# Designing a minibinder for a bacterial PIN domain

Our target is a bacterial PIN-domain protein, annotated as a likely nucleic acid binder.

Target sequence: MKILFDTNILVDALTEREPFAANASLLLAHVEKHHIQGYLAATTITTLSYLLSKYGSKPLAWQQLDIILQLFEISEINKFIIQQAHSLQAIDFEDAVLYCAAAHSGCHAIVTRNIKDFKTSPIPVYTPDELLVILAIK

Its site is mostly helical, with hydrophobic L14, L28, L60 and I67 lying among polar residues such as E16, E32, K33 and Q64. We approach it with an 87-residue minibinder.

Starting sequence: MSAFEKYIKLREEALGEPPNIPEEEREEVEREVEEIVEEYERAKREGASKEELDELLAEIQKVFAELHRRHPEGALVALNKLIRALR

Folding the sequences together gives this model.
Amino acid sequence: MKILFDTNILVDALTEREPFAANASLLLAHVEKHHIQGYLAATTITTLSYLLSKYGSKPLAWQQLDIILQLFEISEINKFIIQQAHSLQAIDFEDAVLYCAAAHSGCHAIVTRNIKDFKTSPIPVYTPDELLVILAIK
Amino acid sequence: MSAFEKYIKLREEALGEPPNIPEEEREEVEREVEEIVEEYERAKREGASKEELDELLAEIQKVFAELHRRHPEGALVALNKLIRALR
Repeated sequence: MKILFDTNILVDALTEREPFAANASLLLAHVEKHHIQGYLAATTITTLSYLLSKYGSKPLAWQQLDIILQLFEISEINKFIIQQAHSLQAIDFEDAVLYCAAAHSGCHAIVTRNIKDFKTSPIPVYTPDELLVILAIK
Repeated sequence: MSAFEKYIKLREEALGEPPNIPEEEREEVEREVEEIVEEYERAKREGASKEELDELLAEIQKVFAELHRRHPEGALVALNKLIRALR
């Protein structure tokens, strides 16, 4: 199962942001055990680089990115993806880029805390709780 | 409990199972990490600058780099928690 992770899921786990950190960490464990194939948008990588460096240190952020790149696939963002997202006239353009990239990469779903932000997603969108329930059934 | 033992427990907590790391690799990394951690704690007690302490933390991270390339599972959360605990 190919799942694109919203940026906030990674931030929740890595900054231990309660009440969200526990479920985010459990989802990371499923990626790390290869129960799901995790995807990140290319823009998520640059955002994580900035945030992890800012709130930690550059050496730590570099090592964290190295691990993330080993564990996740990257959903490409090219001109076609940007034009597709732009054409949707979505309320949140950044989110439209994310779910257009996810669909282009063949992801089966997106995981995010903010389902409302992904209303126009062409693929299913789950909260962390919902995805964890789905994974526990299997 | 040593810093390396705490790190291994943090990997186990993140995965929900013991990390699959060969004993020889553990022992090698443990020796190197504990040596630098001791240097870090000494420097901290002696009032070393933030820049000097950050350089020692970066050295600790470098020791883990090859282990993480071969065994990345559980490492992301465990590394973050270990470094935060040392500071």

Every structure and binding change here comes from computation, and none has been observed experimentally. A script chooses the replacements, always in the binder, and each variant is made from and compared with the best design so far.

## Helix 4 and the loop before it

Predicted binding after G74N/R84T is reduced. In the starting design, the binder's G74 backbone hydrogen-bonds to target E32, and its R84 forms a salt bridge with target E16. Threonine cannot supply that charge, but the variant has no reliable placement on the target, so we cannot see what fails. We keep the starting design.

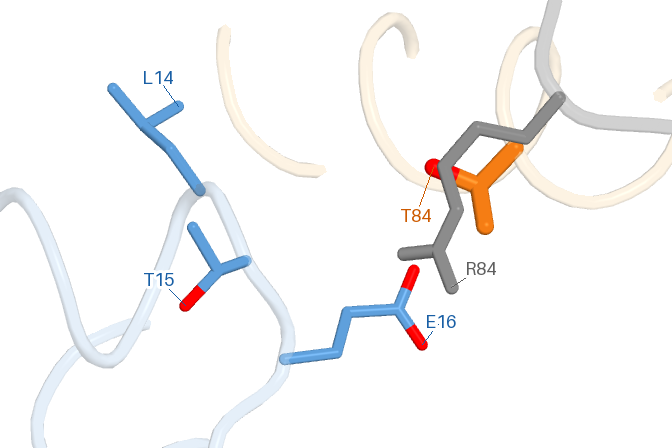
R84T beside target L14, T15 and E16, with the old side chain in gray, the new one in orange and target residues in blue. The close-ups each come from a single predicted structure, whose polar contacts are dashed; the text follows the consensus of the predictions, so the two can differ.

All told, the A75P/K81R variant is predicted to bind about as well as the start. The proline rests on target I67, which alanine only grazed. Arginine turns the old packing against target E16 into a salt bridge and hydrogen-bonds to target S25. Lost contacts at binder H68, P72 and E73 may offset these gains, and the starting design stays.

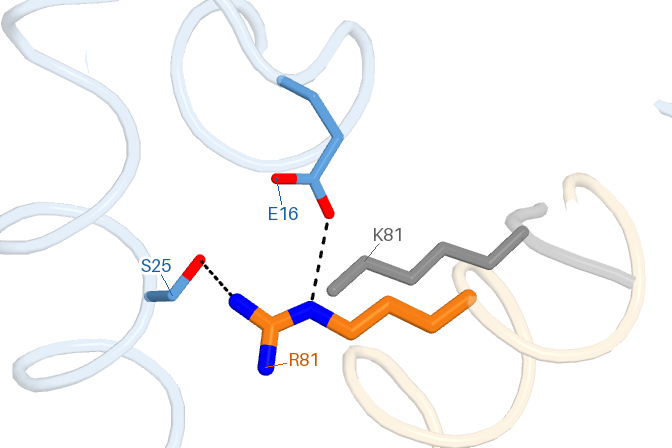
K81R with target E16 and S25.

## Helix 3 and its neighbors

Here's what D54E/Q61M/A75E/R84Y does to this binder: it raises predicted affinity. The longer E54 reaches target S57 with a hydrogen bond. M61 gives up glutamine's hydrogen bond to the target L60 backbone, but its flexible, nonpolar chain spreads across L60, Q63, Q64 and I67. Binder E75 adds a backbone hydrogen bond to target E32. Y84 trades the salt bridge for packing on target T15 and E16 and a hydrogen bond to the L14 backbone. We cannot divide the credit, and all four carry forward.

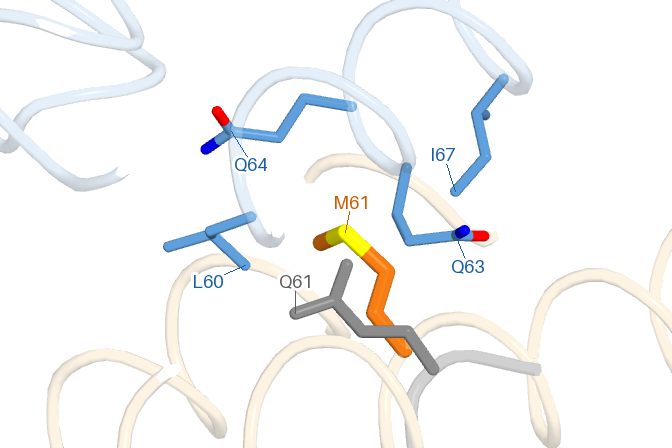
Q61M with target L60, Q63, Q64 and I67, the old binder laid onto the new pose.

If the binder takes on L53R/L67V, its predicted engagement with the target is greatly enhanced. Neither helix 3 position makes steady contact with the target before or after, so the contacts do not explain this. An effect on the binder's own packing is one possibility. Both replacements join the best design so far.

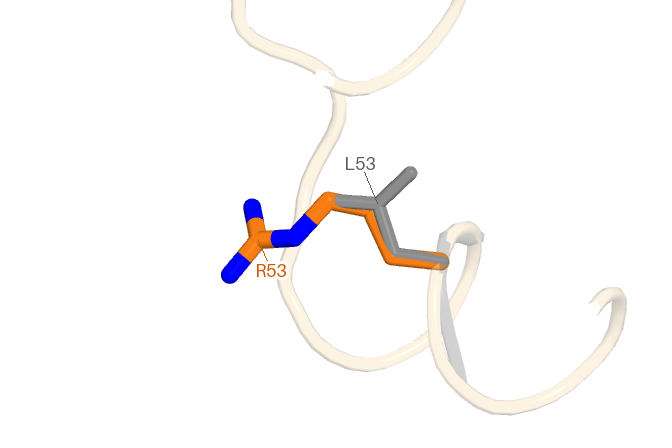
L53R, with no target residue close enough to be drawn.

## Across the helical face

My reading of the prediction is that L15H/N80I weakens binding. Histidine gains a hydrogen bond to target E32, but loses leucine's packing on A29 and its backbone bond to K33. Binder N80 has been hydrogen-bonding to target Q64 and the backbone of A13 and L14. Isoleucine packs in the same place without any polar group, which plausibly leaves those partners unsatisfied. We keep neither replacement.

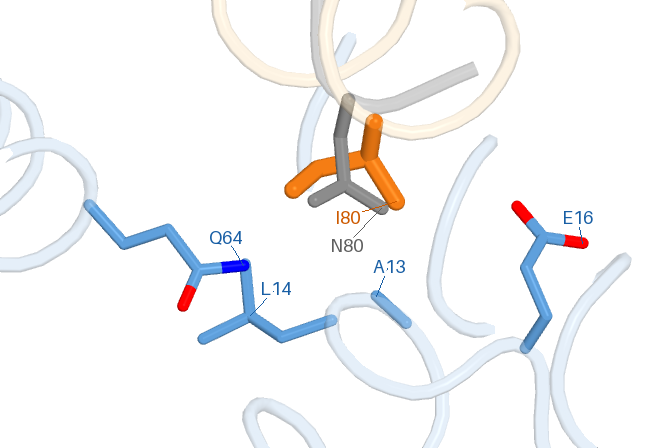
N80I with target A13, L14, E16 and Q64.

Adding A14E/M61Y/E75T/L76F should, by the prediction, make binding much weaker. Binder position 14 stays peripheral, and Y61 covers the same residues as methionine. F76 reaches further than leucine, adding target L28 and I68, while T75 loses its hold on E32 and I67. The binder's hydrogen bonds to target S57 and the A13 backbone also disappear, so the added bulk may unsettle the fit. We set this variant aside.

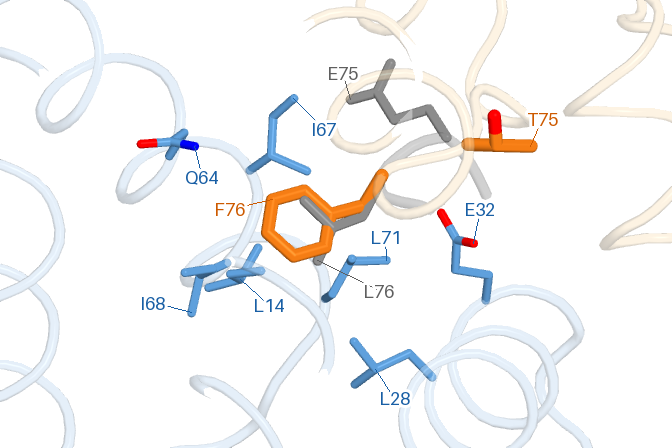
L76F and E75T with target L14, L28, E32, Q64, I67, I68 and L71.

Predicted binding after E54D/M61Q/E75A/Y84R is sharply reduced. This undoes our earlier four replacements, including the methionine and tyrosine that lie against the target, and no dependable pose emerges. Binder R53 and V67 evidently cannot compensate, so the earlier set stays.

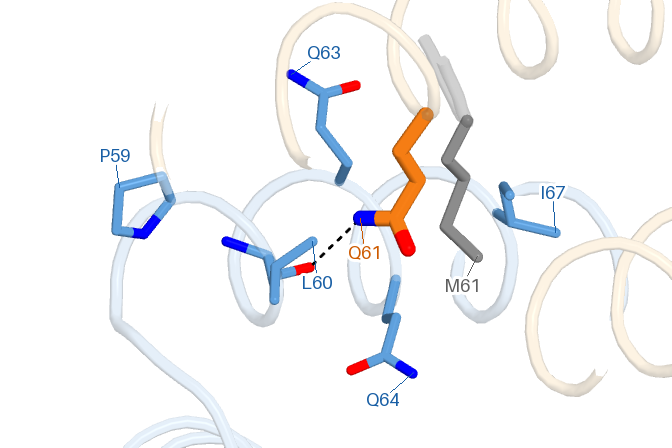
M61Q with target P59, L60, Q63, Q64 and I67.

All told, the R69E/E75K/N80S/R87G variant is predicted to bind far more weakly. Reversing the charge at binder position 69 removes a salt bridge to target D66, and K75 slips away from E32 and I67. The short S80 still bonds to target Q64 but no longer reaches the A13 and L14 backbone. Binder R87 had little contact to lose. With several interactions gone together, we cannot blame one, and nothing carries forward.

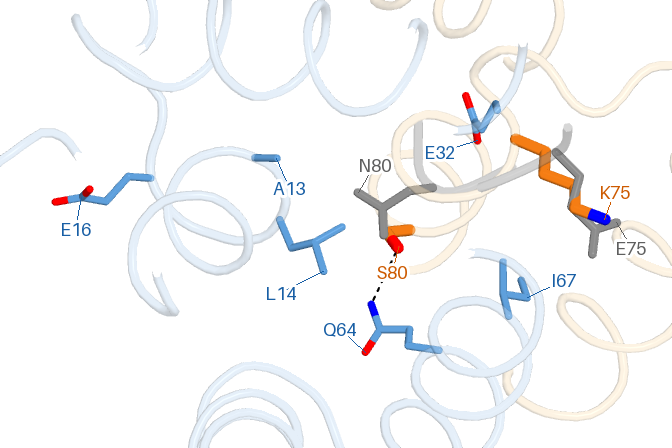
N80S and E75K with target A13, L14, E16, E32, Q64 and I67.

Here's what L15I/A58T does: it lowers predicted affinity substantially. I15 still packs near target K33 but lacks the backbone hydrogen bond. T58 keeps alanine's contact with target P59 and adds packing and a hydrogen bond at L60, yet binder E54, E55 and M61 each lose a contact. Both new side chains branch close to the backbone, which helices tend to disfavor and which may shift the fit. We keep leucine and alanine.

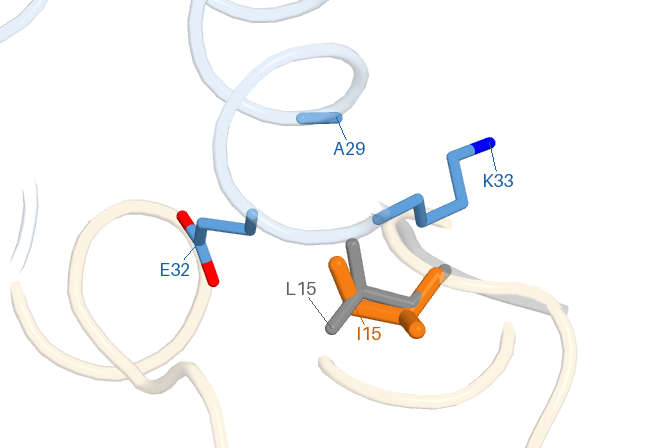
L15I with target A29, E32 and K33.

## Helix 4 against target A13 and L14

If the binder takes on N80W/R87W, its modelled engagement is severely impaired. No convincing pose remains. Binder R87 only brushed the target, whereas N80 made close hydrogen bonds that a bulky indole is unlikely to reproduce. We discard the pair.

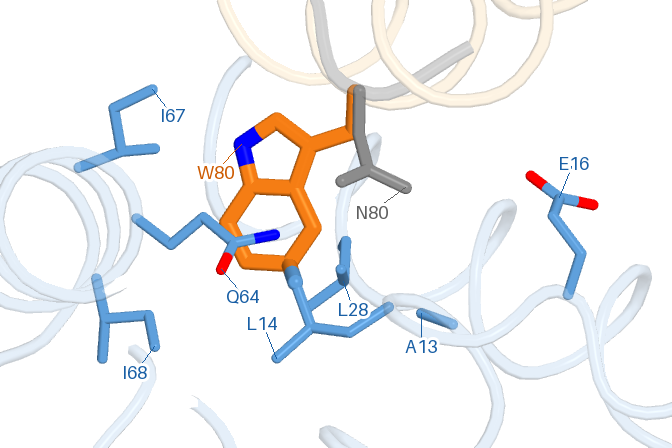
N80W with target A13, L14, E16, L28, Q64, I67 and I68.

My reading of the prediction is that L15R/N80W greatly weakens binding, again without a trustworthy pose. Arginine replaces a leucine that packed on target A29 and K33, bringing positive charge toward that lysine. Still, the recurring tryptophan draws suspicion to binder position 80. This pair goes too.

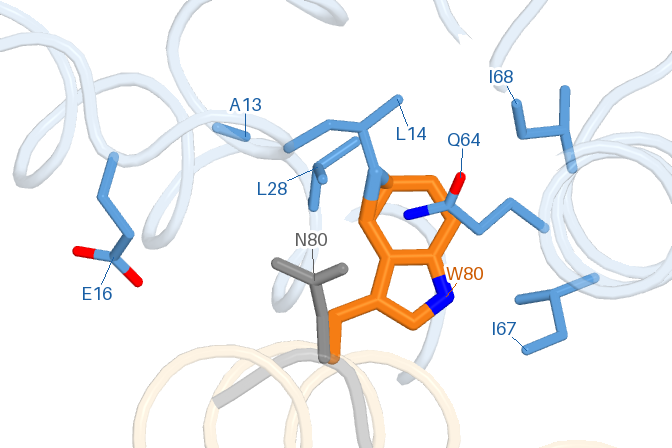
N80W, from the L15R/N80W variant, with target A13, L14, E16, L28, Q64, I67 and I68.

Adding N80F/K81R is expected to make binding far weaker, and the placement is again uncertain. Binder K81 now has a salt bridge to target E16, which arginine could in principle preserve. Phenylalanine cannot make asparagine's hydrogen bonds, so it is the likelier cause. The best design so far stands.

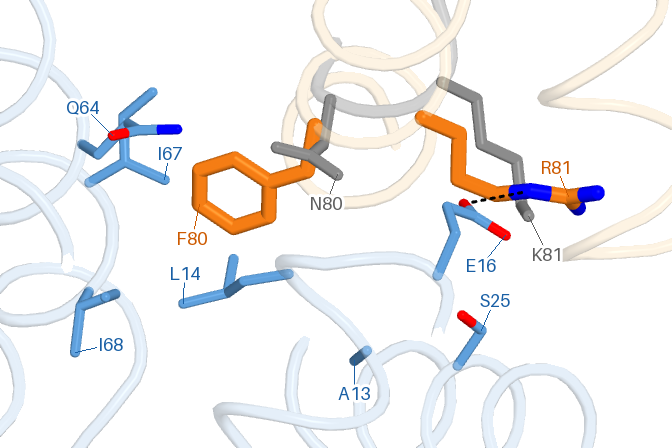
N80F and K81R with target A13, L14, E16, S25, Q64, I67 and I68.

## Helix 3 against target Q63 and I67

Predicted binding after M61Y/R69M is reduced. Tyrosine again touches the same target residues as methionine, while the uncharged M69 loses the salt bridge to target D66. Binder A65 also leaves target I67, and Y84 loses its hydrogen bond. Either replacement could be responsible, and we keep neither.

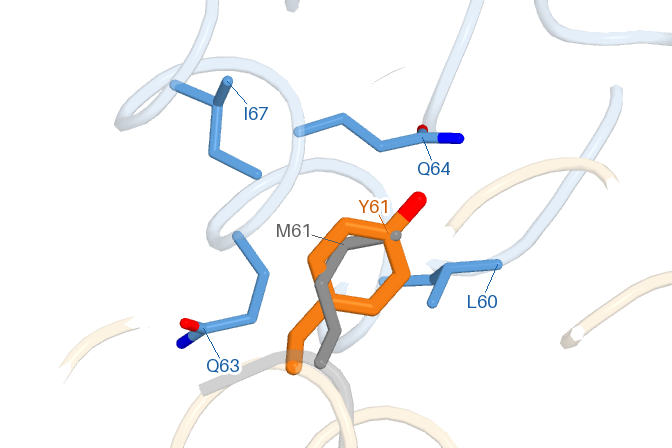
M61Y with target L60, Q63, Q64 and I67.

All told, the A65I/E73D variant is predicted to bind more strongly. Alanine touched only target I67, and the larger isoleucine covers Q63 as well, extending the nonpolar surface beside binder M61. Binder L15 also picks up target E32. Position 73 has no steady contact in either form, so isoleucine is the more visible explanation, though it is never tested alone. This becomes the best design so far.

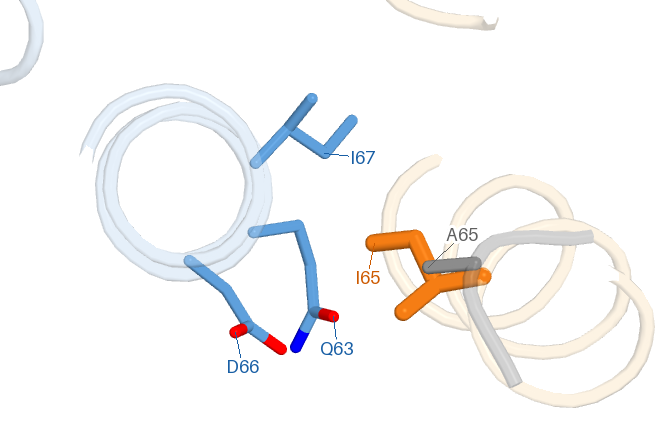
A65I with target Q63, D66 and I67.

## Around the rim

Here's what A14L/E54D/E75P/Y84H does: it lowers predicted affinity sharply. Binder position 14 remains marginal, D54 still bonds to target S57, and H84 keeps tyrosine's contacts. P75 packs on target I67 but, lacking a backbone NH, loses the hydrogen bond to E32. Binder L15 also leaves E32. These modest changes only partly explain so large a drop, and we reject the set.

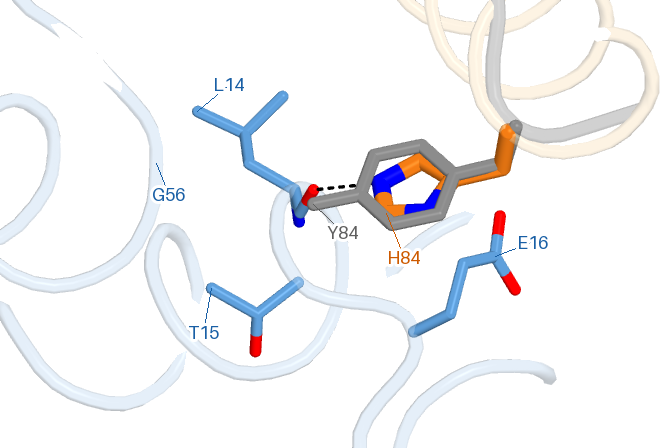
Y84H with target L14, T15, E16 and G56.

If the binder takes on L79V/R87Y, its predicted engagement is badly impaired. Y87 packs on target L60, which arginine only skimmed, while V79 loses leucine's faint contact with I67. Binder L15, K62 and E75 each lose packing too, suggesting that position 79 may support the interface indirectly. Neither replacement stays.

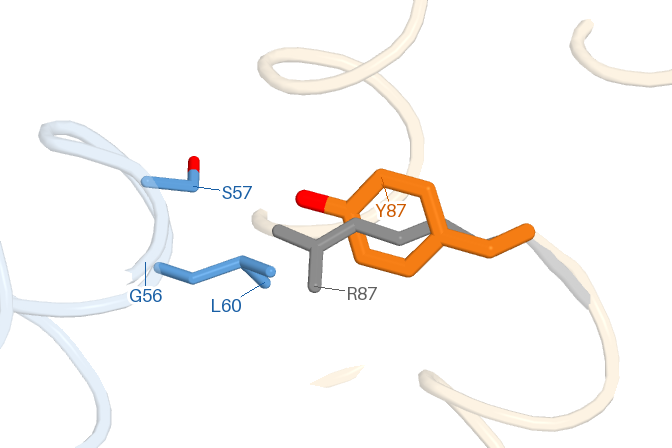
R87Y with target G56, S57 and L60.

My reading of the prediction is that V77L/K81R leaves binding about unchanged. L77 keeps valine's packing on target S25 and L28 and its backbone bond to E32, and adds A29. R81 swaps the salt bridge with target E16 for a hydrogen bond to S25, while binder N80 loses its bond to A13. Gains and losses seem to balance, so we retain the best design so far.

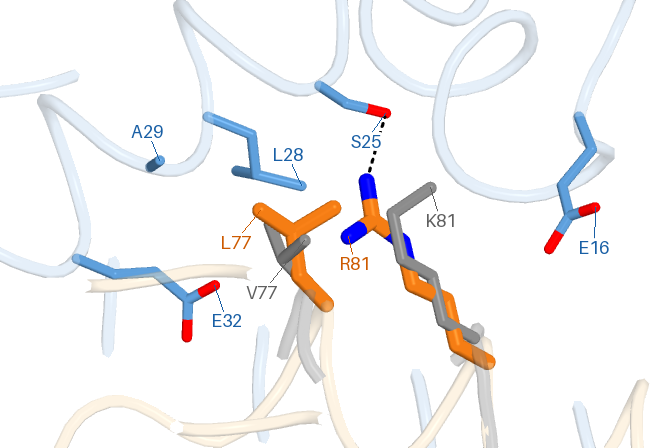
V77L and K81R with target E16, S25, L28, A29 and E32.

Adding N80F/R87V should make predicted binding much weaker. As before, an aromatic ring in place of the hydrogen-bonding N80 comes with no reliable pose, whereas binder R87 had few interactions at stake. We leave this variant behind.

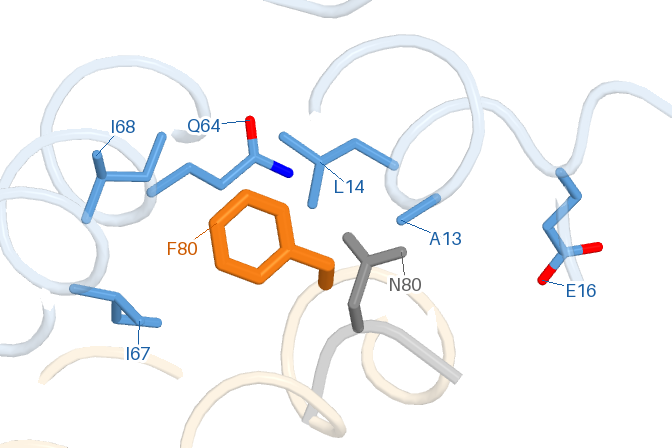
N80F with target A13, L14, E16, Q64, I67 and I68.

## The interface as a whole

The overall best design carries L53R/D54E/Q61M/A65I/L67V/E73D/A75E/R84Y. It is predicted to bind far better than the start, with a confidently modelled interface.

Final sequence: MSAFEKYIKLREEALGEPPNIPEEEREEVEREVEEIVEEYERAKREGASKEEREELLAEIMKVFIEVHRRHPDGELVALNKLIYALR

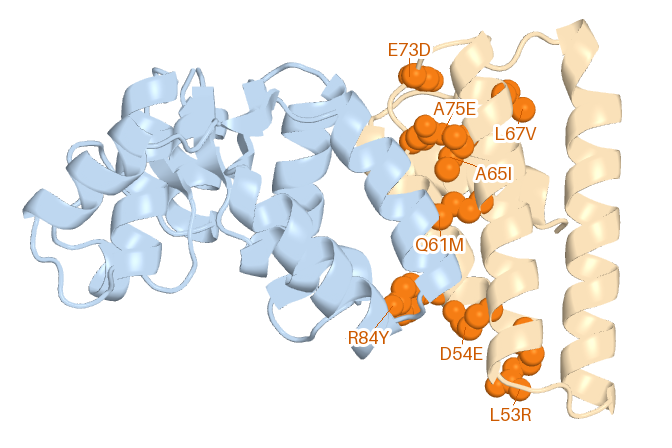
The final complex, with the target in pale blue, the binder in pale orange and side chains that differ from the start as orange spheres.

So what does this target want? The predictions favor asparagine at binder position 80, bonding to target Q64 and the A13 and L14 backbone. Every variant that replaces it fares worse, though always alongside other changes. Nearby they favor Y84 over target T15 and E16, with a positive side chain at binder position 81.

They also favor aliphatic packing: binder M61 and I65 over target Q63 and I67, L76 against L14, valine or leucine at 77 against L28, and L15 beside K33. The backbone of binder residues 75 to 77 holds target E32, while E54 reaches target S57 and a small A58 sits against P59. Away from the target, the R53 and V67 pair is worth keeping.

The predictions argue against aromatic rings at binder position 80 and, less firmly, against rings at 61 and 76 or losing the charge at 69. Be wary, too, of a new local contact that costs the binder established ones elsewhere.